Client: The site I want to cover has a distinctive serine, in an aspartate-serine-leucine motif at the start of a helix. The target is a bacterial carrier domain-containing protein, and my binder is a nanobody.

Target sequence: MNNIETKCVQLFSKIMGVPAKSIGDHSSPDTIEEWDSLLHVELIANLEKTFSIQISPEEGIELEDFKSIVSIVENKLH

Starting nanobody: QVQLVESGGGLVQPGGSLRLSCVDSRSFSNVLYWNWYRQAPGKERELVAALAINGRTSYADSVKGRFTISRDNAKNTVYLQMRDLKPEDTAVYYCNLWLLGRRGENPWGQGTQVTVSS

Folding the sequences together gives this model.
């Protein structure tokens, strides 16, 4: 697990209030009950702050699972 | 069925103000963003303003400082306050919701016309 992915797991776990070990590529609002609209936008804000990146509203709605969250951070830091 | 209803459009002179309203009759529970779009004749629909559920706002550069998006939760109503209107703001204005989850619908209103002309 690379440094970016590790930070994403830790941040996701903190924001959603779920154990880090329960987070996988397939984790989504359908598999994680805690993942609701408020925590989704809070997660986006925290990703922006943590990685010093900008995520537009259009990009934010495409973040449907944990894999997509890691991917957008990697792409923005490229 | 009509789920979002816009109102408050009309004819206004340059420099004038209008306040658009959008009533959400379905009271959608999984909203990420409340949005206003506009479409001028012969142009593509463009995002004008967005309000996130956590209160964060964003605006197109062309309207920043002149338009304000807000919401009244008790009335399930989203507003677009437009000030210092210009002829290039002439368009049909639509409200739209972006919902959490790819399987959810993203409802649209039927639109309200704003015309800025002397």
């Amino acid at each position: 697990m690379n440094n970016i992915e590790t930070k994403c797991v830790q941040l996701f776990s903190k924001i959603m209030g779920v154990p880090a070990k329960s987070i996988g590529d397939h984790s989504s609002p359908d598999t994680i009950e805690e993942w609701d609209s408020l925590l989704h936008v809070e997660l986006i804000a925290n990703l922006e702050k943590t990685f010093s990146i900008q995520i537009s509203p259009e990009e934010g709605i495409e973040l449907e699972d944990f894999k997509s969250i890691v991917s957008i951070v990697e792409n923005k830091l490229h | 069925q009509v789920q979002l209803v816009e109102s408050g459009g009309g004819l206004v002179q340059p420099g004038g103000s209008l306040r658009l309203s959008c009533v959400d009759s379905r009271s959608f529970s999984n909203v990420l963003y409340w949005n206003w779009y506009r479409q001028a004749p012969g142009k593509e629909r463009e995002l004008v303003a967005a309000l996130a559920i956590n209160g964060r706002t964003s605006y197109a550069d062309s309207v920043k400082g002149r338009f304000t998006i807000s919401r009244d939760n008790a009335k399930n109503t989203v507003y677009l306050q437009m000030r210092d209107l210009k002829p290039e703001d002439t368009a049909v204005y639509y409200c739209n919701l972006w919902l959490l989850g790819r399987r959810g619908e993203n409802p649209w209103g039927q639109g309200t016309q704003v015309t800025v002309s002397s």

Consultant: Every structure and effect on binding here is a computational prediction, with nothing measured. Numbering runs sequentially along each chain, without an antibody scheme. The serine is the target's S37, hydrogen-bonded to the backbone of the binder's N30 and V31. Each swap alters the binder, and each variant is compared with the current lead, initially your starting sequence.

Client: True or false: A52->I, in CDR2, is predicted to favor binding.

Consultant: False; predicted binding is about the same, so the lead stays. Alanine only grazes the target's V41, while isoleucine rests against it. The binder's R56 loses its salt bridge to the target's E48, which may cancel that gain.

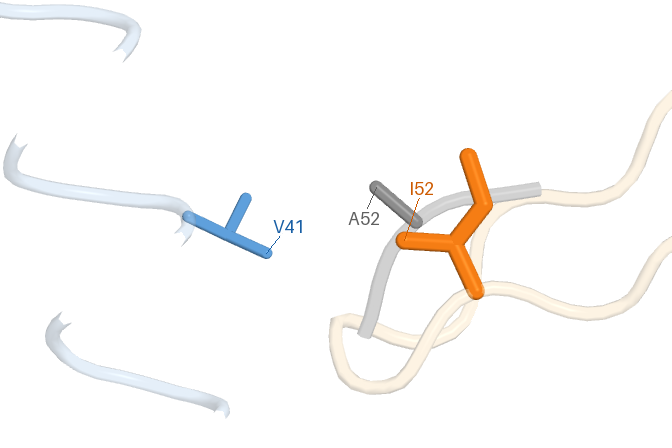
A52->I beside the target's V41, with the old side chain gray, the new one orange and target residues blue. Throughout, dashed lines are the polar contacts of just the one model drawn; the description keeps to bonds found in a majority of the models.

Client: Does W98->Y, in CDR3, represent an improvement?

Consultant: Yes, a predicted improvement, and it becomes the current lead. Both rings lie against the target's P57, E58 and I61. The gain appears in the binder's framework, where Y37 now hydrogen-bonds to E58 and L47 meets P57 and E58. The smaller ring probably lets that face settle closer.

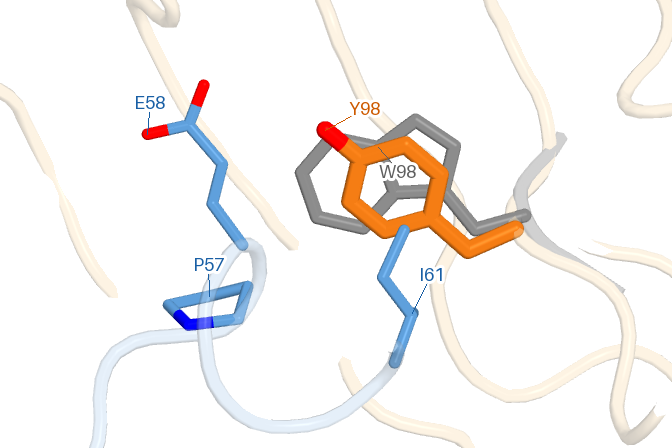
W98->Y with the target's P57, E58 and I61.

Client: Tell me what L100->F, also in CDR3, does to affinity.

Consultant: It leaves predicted affinity about unchanged, so leucine stays. Phenylalanine keeps leucine's contacts with the target's P29, W35, D36 and H40 and adds S37, but the binder's N30 loses its backbone hydrogen bond there. The patch seems to accept a bigger hydrophobic group without rewarding it.

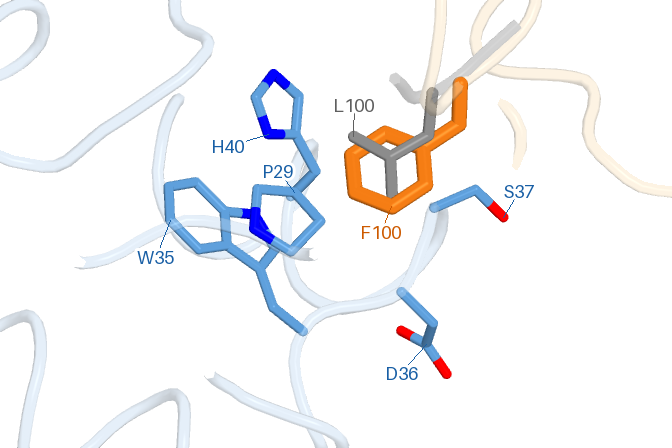
L100->F among the target's P29, W35, D36, S37 and H40.

Client: Do Y33->D in CDR1 and R103->K in CDR3 together help or hurt?

Consultant: They hurt badly in the prediction and are dropped. In the lead, Y33 touches the target's V41 and P57, while R103 meets I61 and E62 and forms a salt bridge with E64. The variant has no reliable docked arrangement, and this pair alone cannot show which swap is responsible.

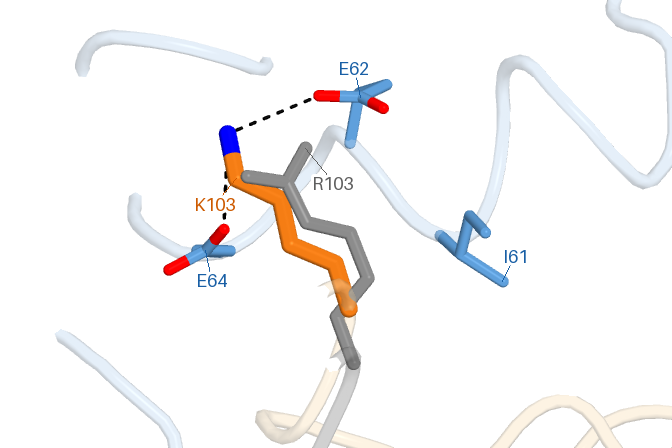
R103->K near the target's I61, E62 and E64.

Client: Consider Y33->G. Does it raise, lower or preserve binding?

Consultant: It lowers predicted binding sharply, and the lead stands. Glycine removes the ring that lies against the target's V41 and P57, and again the complex cannot be placed with confidence. The ring probably helps seat the nanobody on these nonpolar residues.

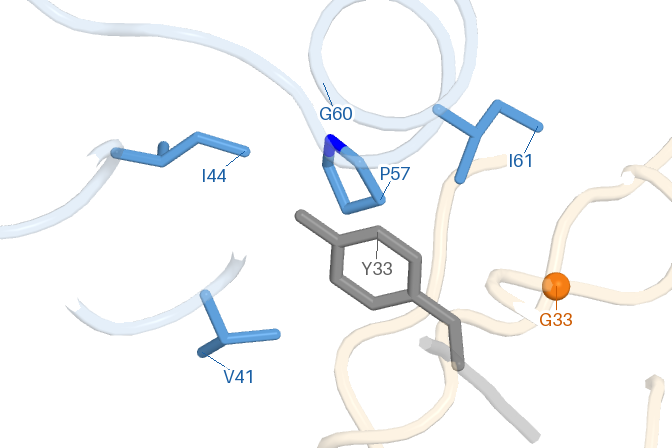
Y33->G with the target's V41, I44, P57, G60 and I61.

Client: Does the S58->Y variant, in CDR2, bind more tightly than the current lead?

Consultant: Yes, it is predicted to bind more tightly, and it takes over as lead. Serine hardly reaches the target's P57, whereas tyrosine lies against it. Aromatic faces pair well with proline rings, which plausibly explains the gain.

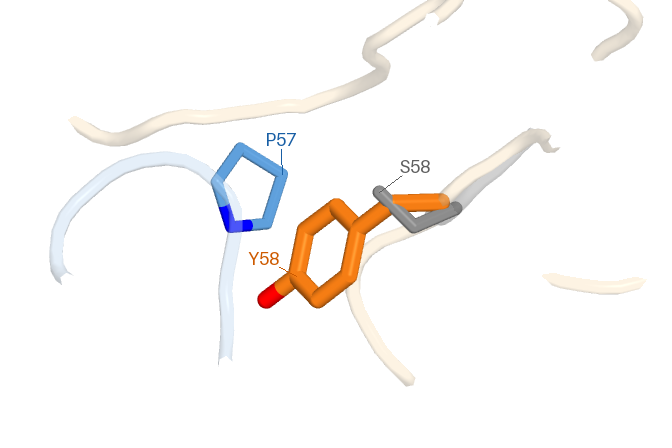
S58->Y beside the target's P57.

Client: True or false: Y58->K would favor binding.

Consultant: False; it is predicted to disfavor binding strongly, so tyrosine stays. Lysine still reaches the target's P57, and the binder's Y33 gains I61. However, the binder's L47 loses the target's E58, and its N54 loses a hydrogen bond to E42. A flexible, charged chain seems a poor cover for proline.

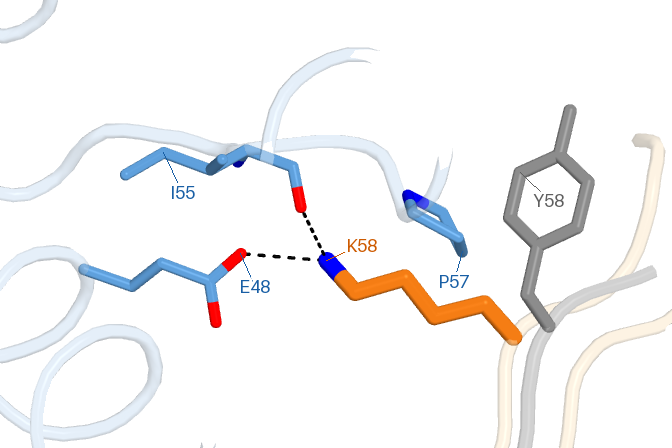
Y58->K with the target's E48, I55 and P57.

Client: Is R103->K by itself an improvement?

Consultant: No; predicted binding is neither better nor worse, and arginine stays. Lysine keeps the salt bridge to the target's E64 and leans on that residue instead of E62. This points to Y33->D as the trouble in the earlier pair.

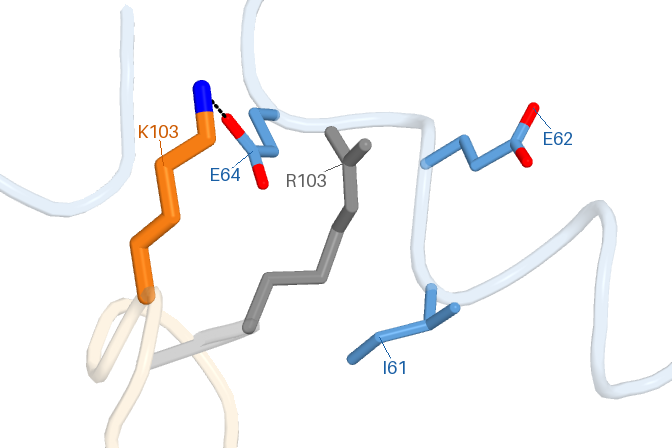
R103->K alongside the target's I61, E62 and E64.

Client: What does L100->N do to affinity?

Consultant: It lowers predicted affinity greatly and is discarded. Asparagine gives up the target's P29, W35, D36 and H40 and touches only S37, though the binder's Y33 gains I61. It is close to leucine in size, so its polarity is the likely problem among those rings.

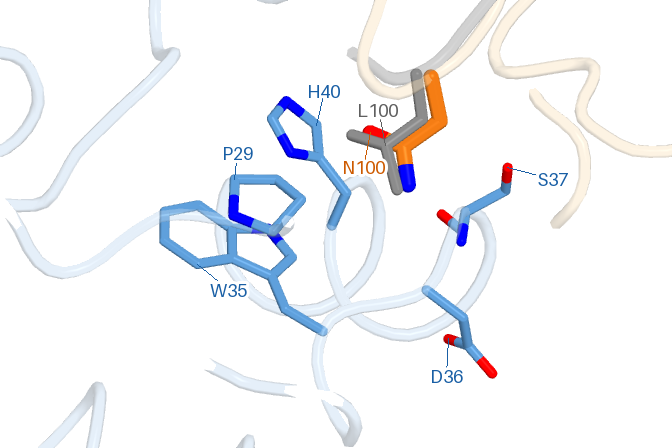
L100->N among the target's P29, W35, D36, S37 and H40.

Client: Does A50->L, in CDR2, help or hurt?

Consultant: It hurts predicted binding, so alanine stays. Both residues touch the target's P57, and the binder's Y33 gains V41. But the framework's Y37 loses its hydrogen bond to the target's E58, and L47 loses both P57 and E58. The extra bulk probably props the surfaces apart.

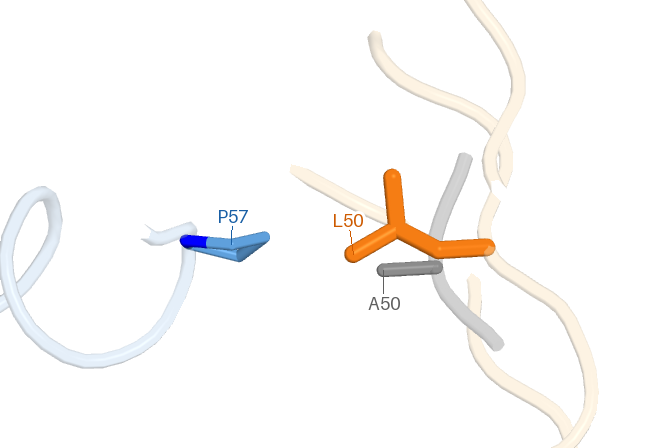
A50->L beside the target's P57.

Client: Consider A50->L together with Y98->W. Is binding raised, lowered or preserved?

Consultant: Lowered steeply in the prediction, and neither is kept. Leucine still meets the target's P57, while tryptophan keeps E58 and I61 but loses tyrosine's contact with P57. The same framework contacts vanish, though the binder's Y33 gains I61. Since this fares worse than A50->L alone, tryptophan appears to add its own cost.

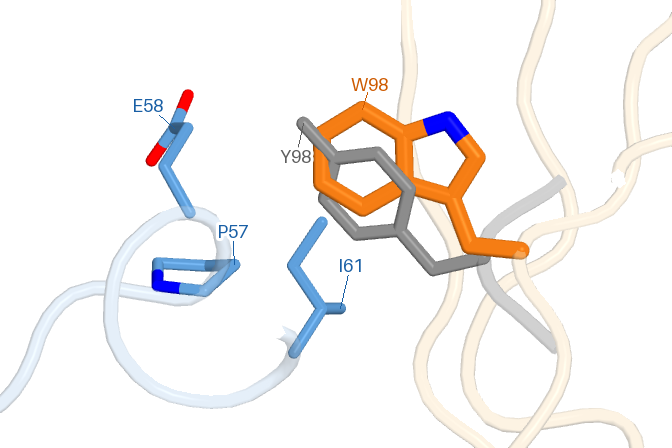
Y98->W with the target's P57, E58 and I61.

Client: Does the L100->V variant bind more tightly than the lead?

Consultant: No, less tightly by prediction, so it is set aside. Valine keeps the target's P29 and H40 and adds S37, but loses W35 and D36. The binder's L32 gains I61, while its N30 and N54 lose their hydrogen bonds to S37 and E42. Valine is hydrophobic but apparently too short.

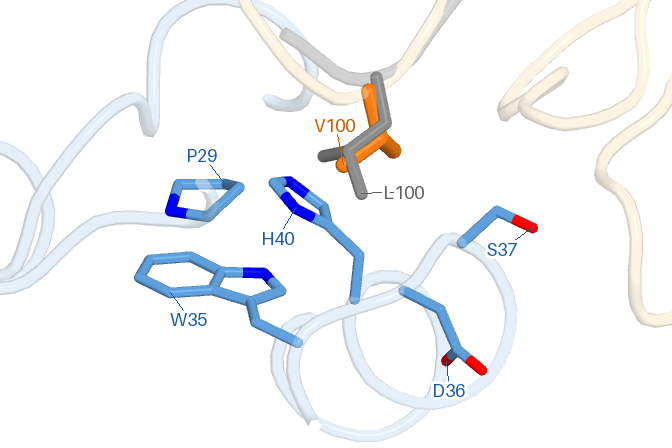
L100->V among the target's P29, W35, D36, S37 and H40.

Client: True or false: Y98->N would favor binding.

Consultant: False; predicted binding is essentially unaffected, and tyrosine stays. Asparagine lets go of the target's P57 and E58 and keeps I61, which the binder's Y33 now also touches. A ring is evidently optional here, so the earlier gain may have come mainly from removing tryptophan's bulk.

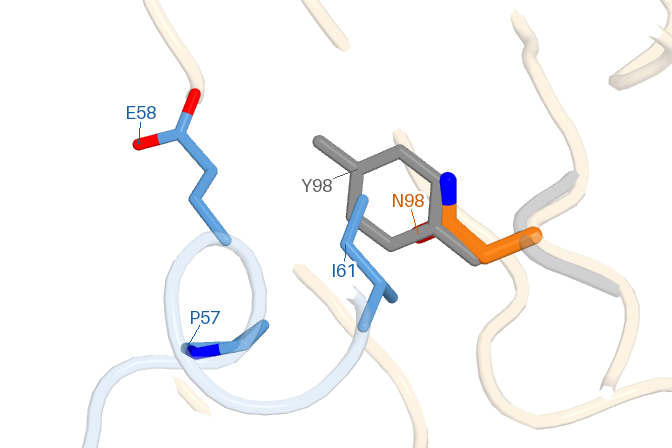
Y98->N with the target's P57, E58 and I61.

Client: Does L100->M represent an improvement?

Consultant: No; it is predicted to be about level, and the lead holds. Methionine keeps the target's P29, W35, D36 and H40 and adds S37, while the binder's Y33 gains V41 and I61. Like phenylalanine, it seems long and nonpolar enough to stand in for leucine.

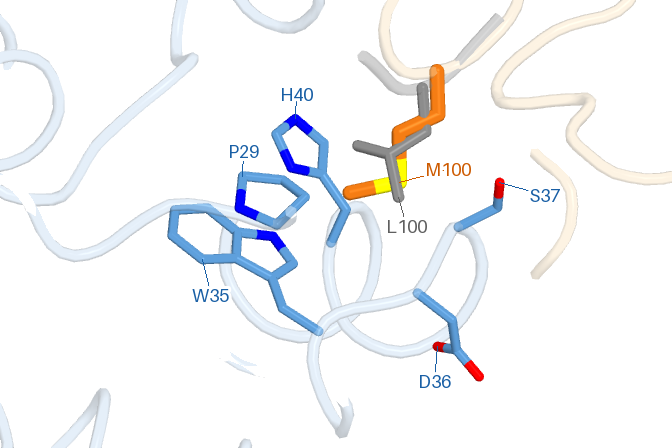
L100->M among the target's P29, W35, D36, S37 and H40.

Client: Tell me what V31->G, in CDR1, plus L100->R does to affinity.

Consultant: The pair lowers predicted affinity severely and is dropped. Glycine loses valine's backbone hydrogen bond to the target's S37 and merely brushes it. Arginine keeps P29 and D36, loses H40, and trades packing against W35 for a hydrogen bond to its backbone. The binder's L47 and N54 also lose the target's E58 and E42, respectively. This variant alone cannot divide the blame.

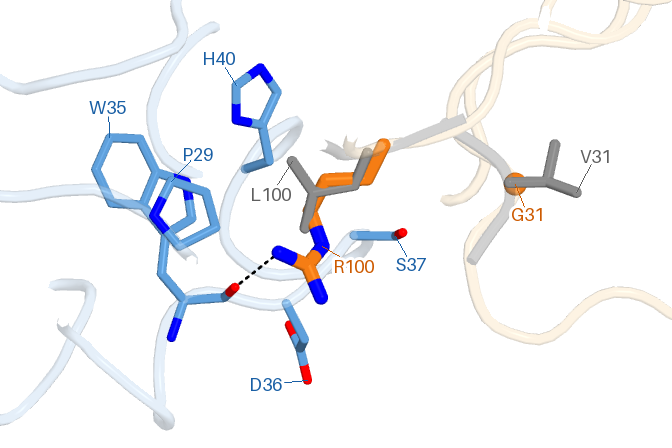
L100->R and V31->G with the target's P29, W35, D36, S37 and H40.

Client: Do N30->T in CDR1 and I53->Y in CDR2 help or hurt?

Consultant: Together they hurt predicted binding, so neither is kept. Threonine preserves the backbone hydrogen bond to the target's S37. Tyrosine keeps isoleucine's contacts with S37 and L38 but loses V41, while the binder's Y33 gains I61. Losing V41 could matter, but neither swap is tested alone.

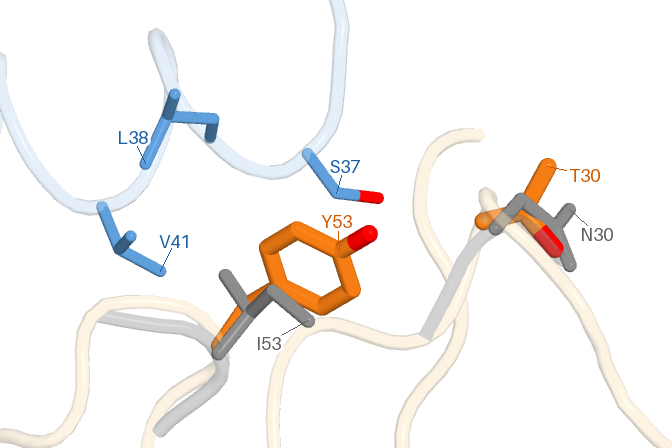
I53->Y and N30->T with the target's S37, L38 and V41.

Client: Consider L100->R alone. Does it raise, lower or preserve binding?

Consultant: It lowers predicted binding, and leucine stays. Arginine hydrogen-bonds to the backbone of the target's W35 and touches D36 and S37, but leaves P29 and H40; the binder's Y33 gains V41. A polar bond apparently cannot replace the hydrophobic fit. The drop is smaller than with V31->G included, suggesting that glycine does harm too, perhaps by loosening CDR1.

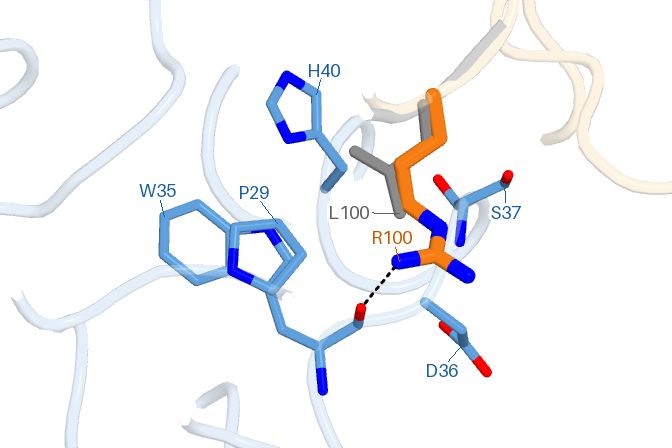
L100->R among the target's P29, W35, D36, S37 and H40.

Client: Does the Y33->D variant bind more tightly than the lead?

Consultant: No, far less tightly in the prediction, so tyrosine stays. Aspartate scarcely reaches the target's P57, where the ring rests, and a new salt bridge from the binder's R103 to the target's D30 does not compensate. As with glycine, the missing nonpolar surface is the likely cause.

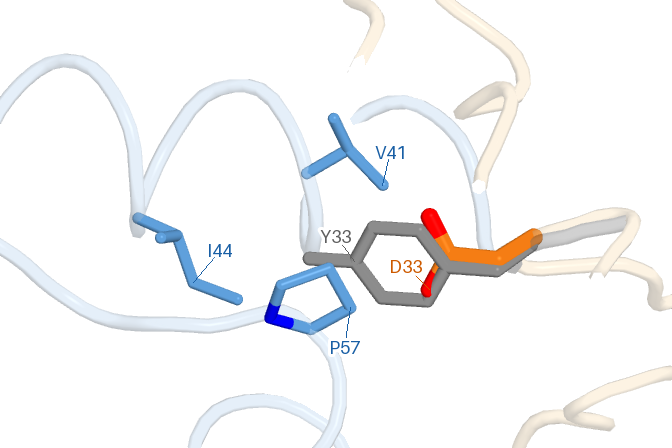
Y33->D with the target's V41, I44 and P57.

Client: True or false: R103->P with N106->T, both in CDR3, would favor binding.

Consultant: True, as predicted, and this becomes the current lead. Arginine's contact with the target's E62 and its salt bridge to E64 disappear, as does asparagine's faint touch on I61. Neither new residue holds a steady target contact, so the contacts do not explain the gain. Proline might stiffen the loop, but neither swap can be credited separately.

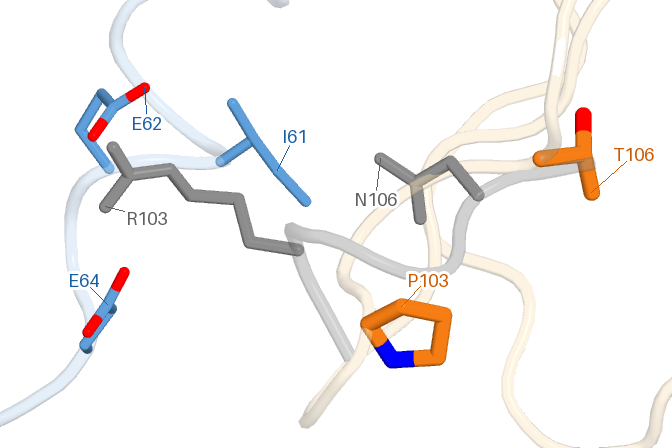
R103->P and N106->T near the target's I61, E62 and E64.

Client: Which design is best overall?

Consultant: That one, carrying S58->Y, W98->Y, R103->P and N106->T. It is predicted to bind far better than the start, with a confidently modelled interface.

Final nanobody: QVQLVESGGGLVQPGGSLRLSCVDSRSFSNVLYWNWYRQAPGKERELVAALAINGRTYYADSVKGRFTISRDNAKNTVYLQMRDLKPEDTAVYYCNLYLLGRPGETPWGQGTQVTVSS

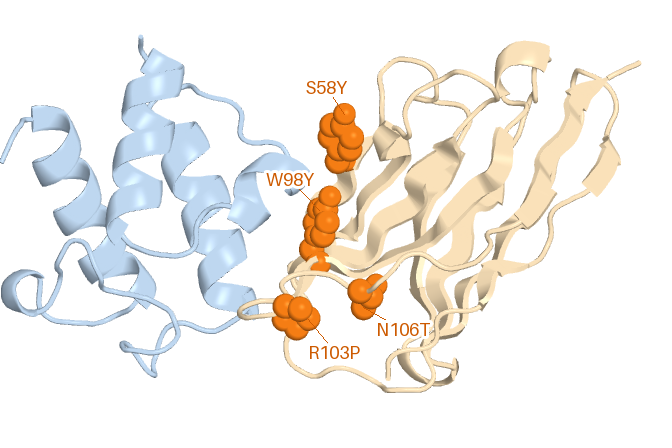
The whole final complex, with the target pale blue, the binder pale orange and side chains that differ from the start as orange spheres.

Client: What does this target want from a binder?

Consultant: The predictions favor close cover of the target's P57, using tyrosines at binder positions 33 and 58 and a small residue at 50. At 98 they prefer tyrosine to tryptophan and tolerate asparagine, apparently because this leaves the framework's Y37 and L47 room to reach the target's E58.

At binder position 100 they favor leucine, or equally methionine or phenylalanine, against the target's P29, W35, D36 and H40. Between these patches, the best design holds the target's S37 through the backbone of N30 and V31, covers V41 with L32, I53 and N54, and pairs R56 with E48.

The predictions argue against glycine or aspartate at binder position 33, lysine at 58, extra bulk at 50, short or polar side chains at 100, and probably glycine at 31. The salt bridge to the target's E64 appears dispensable.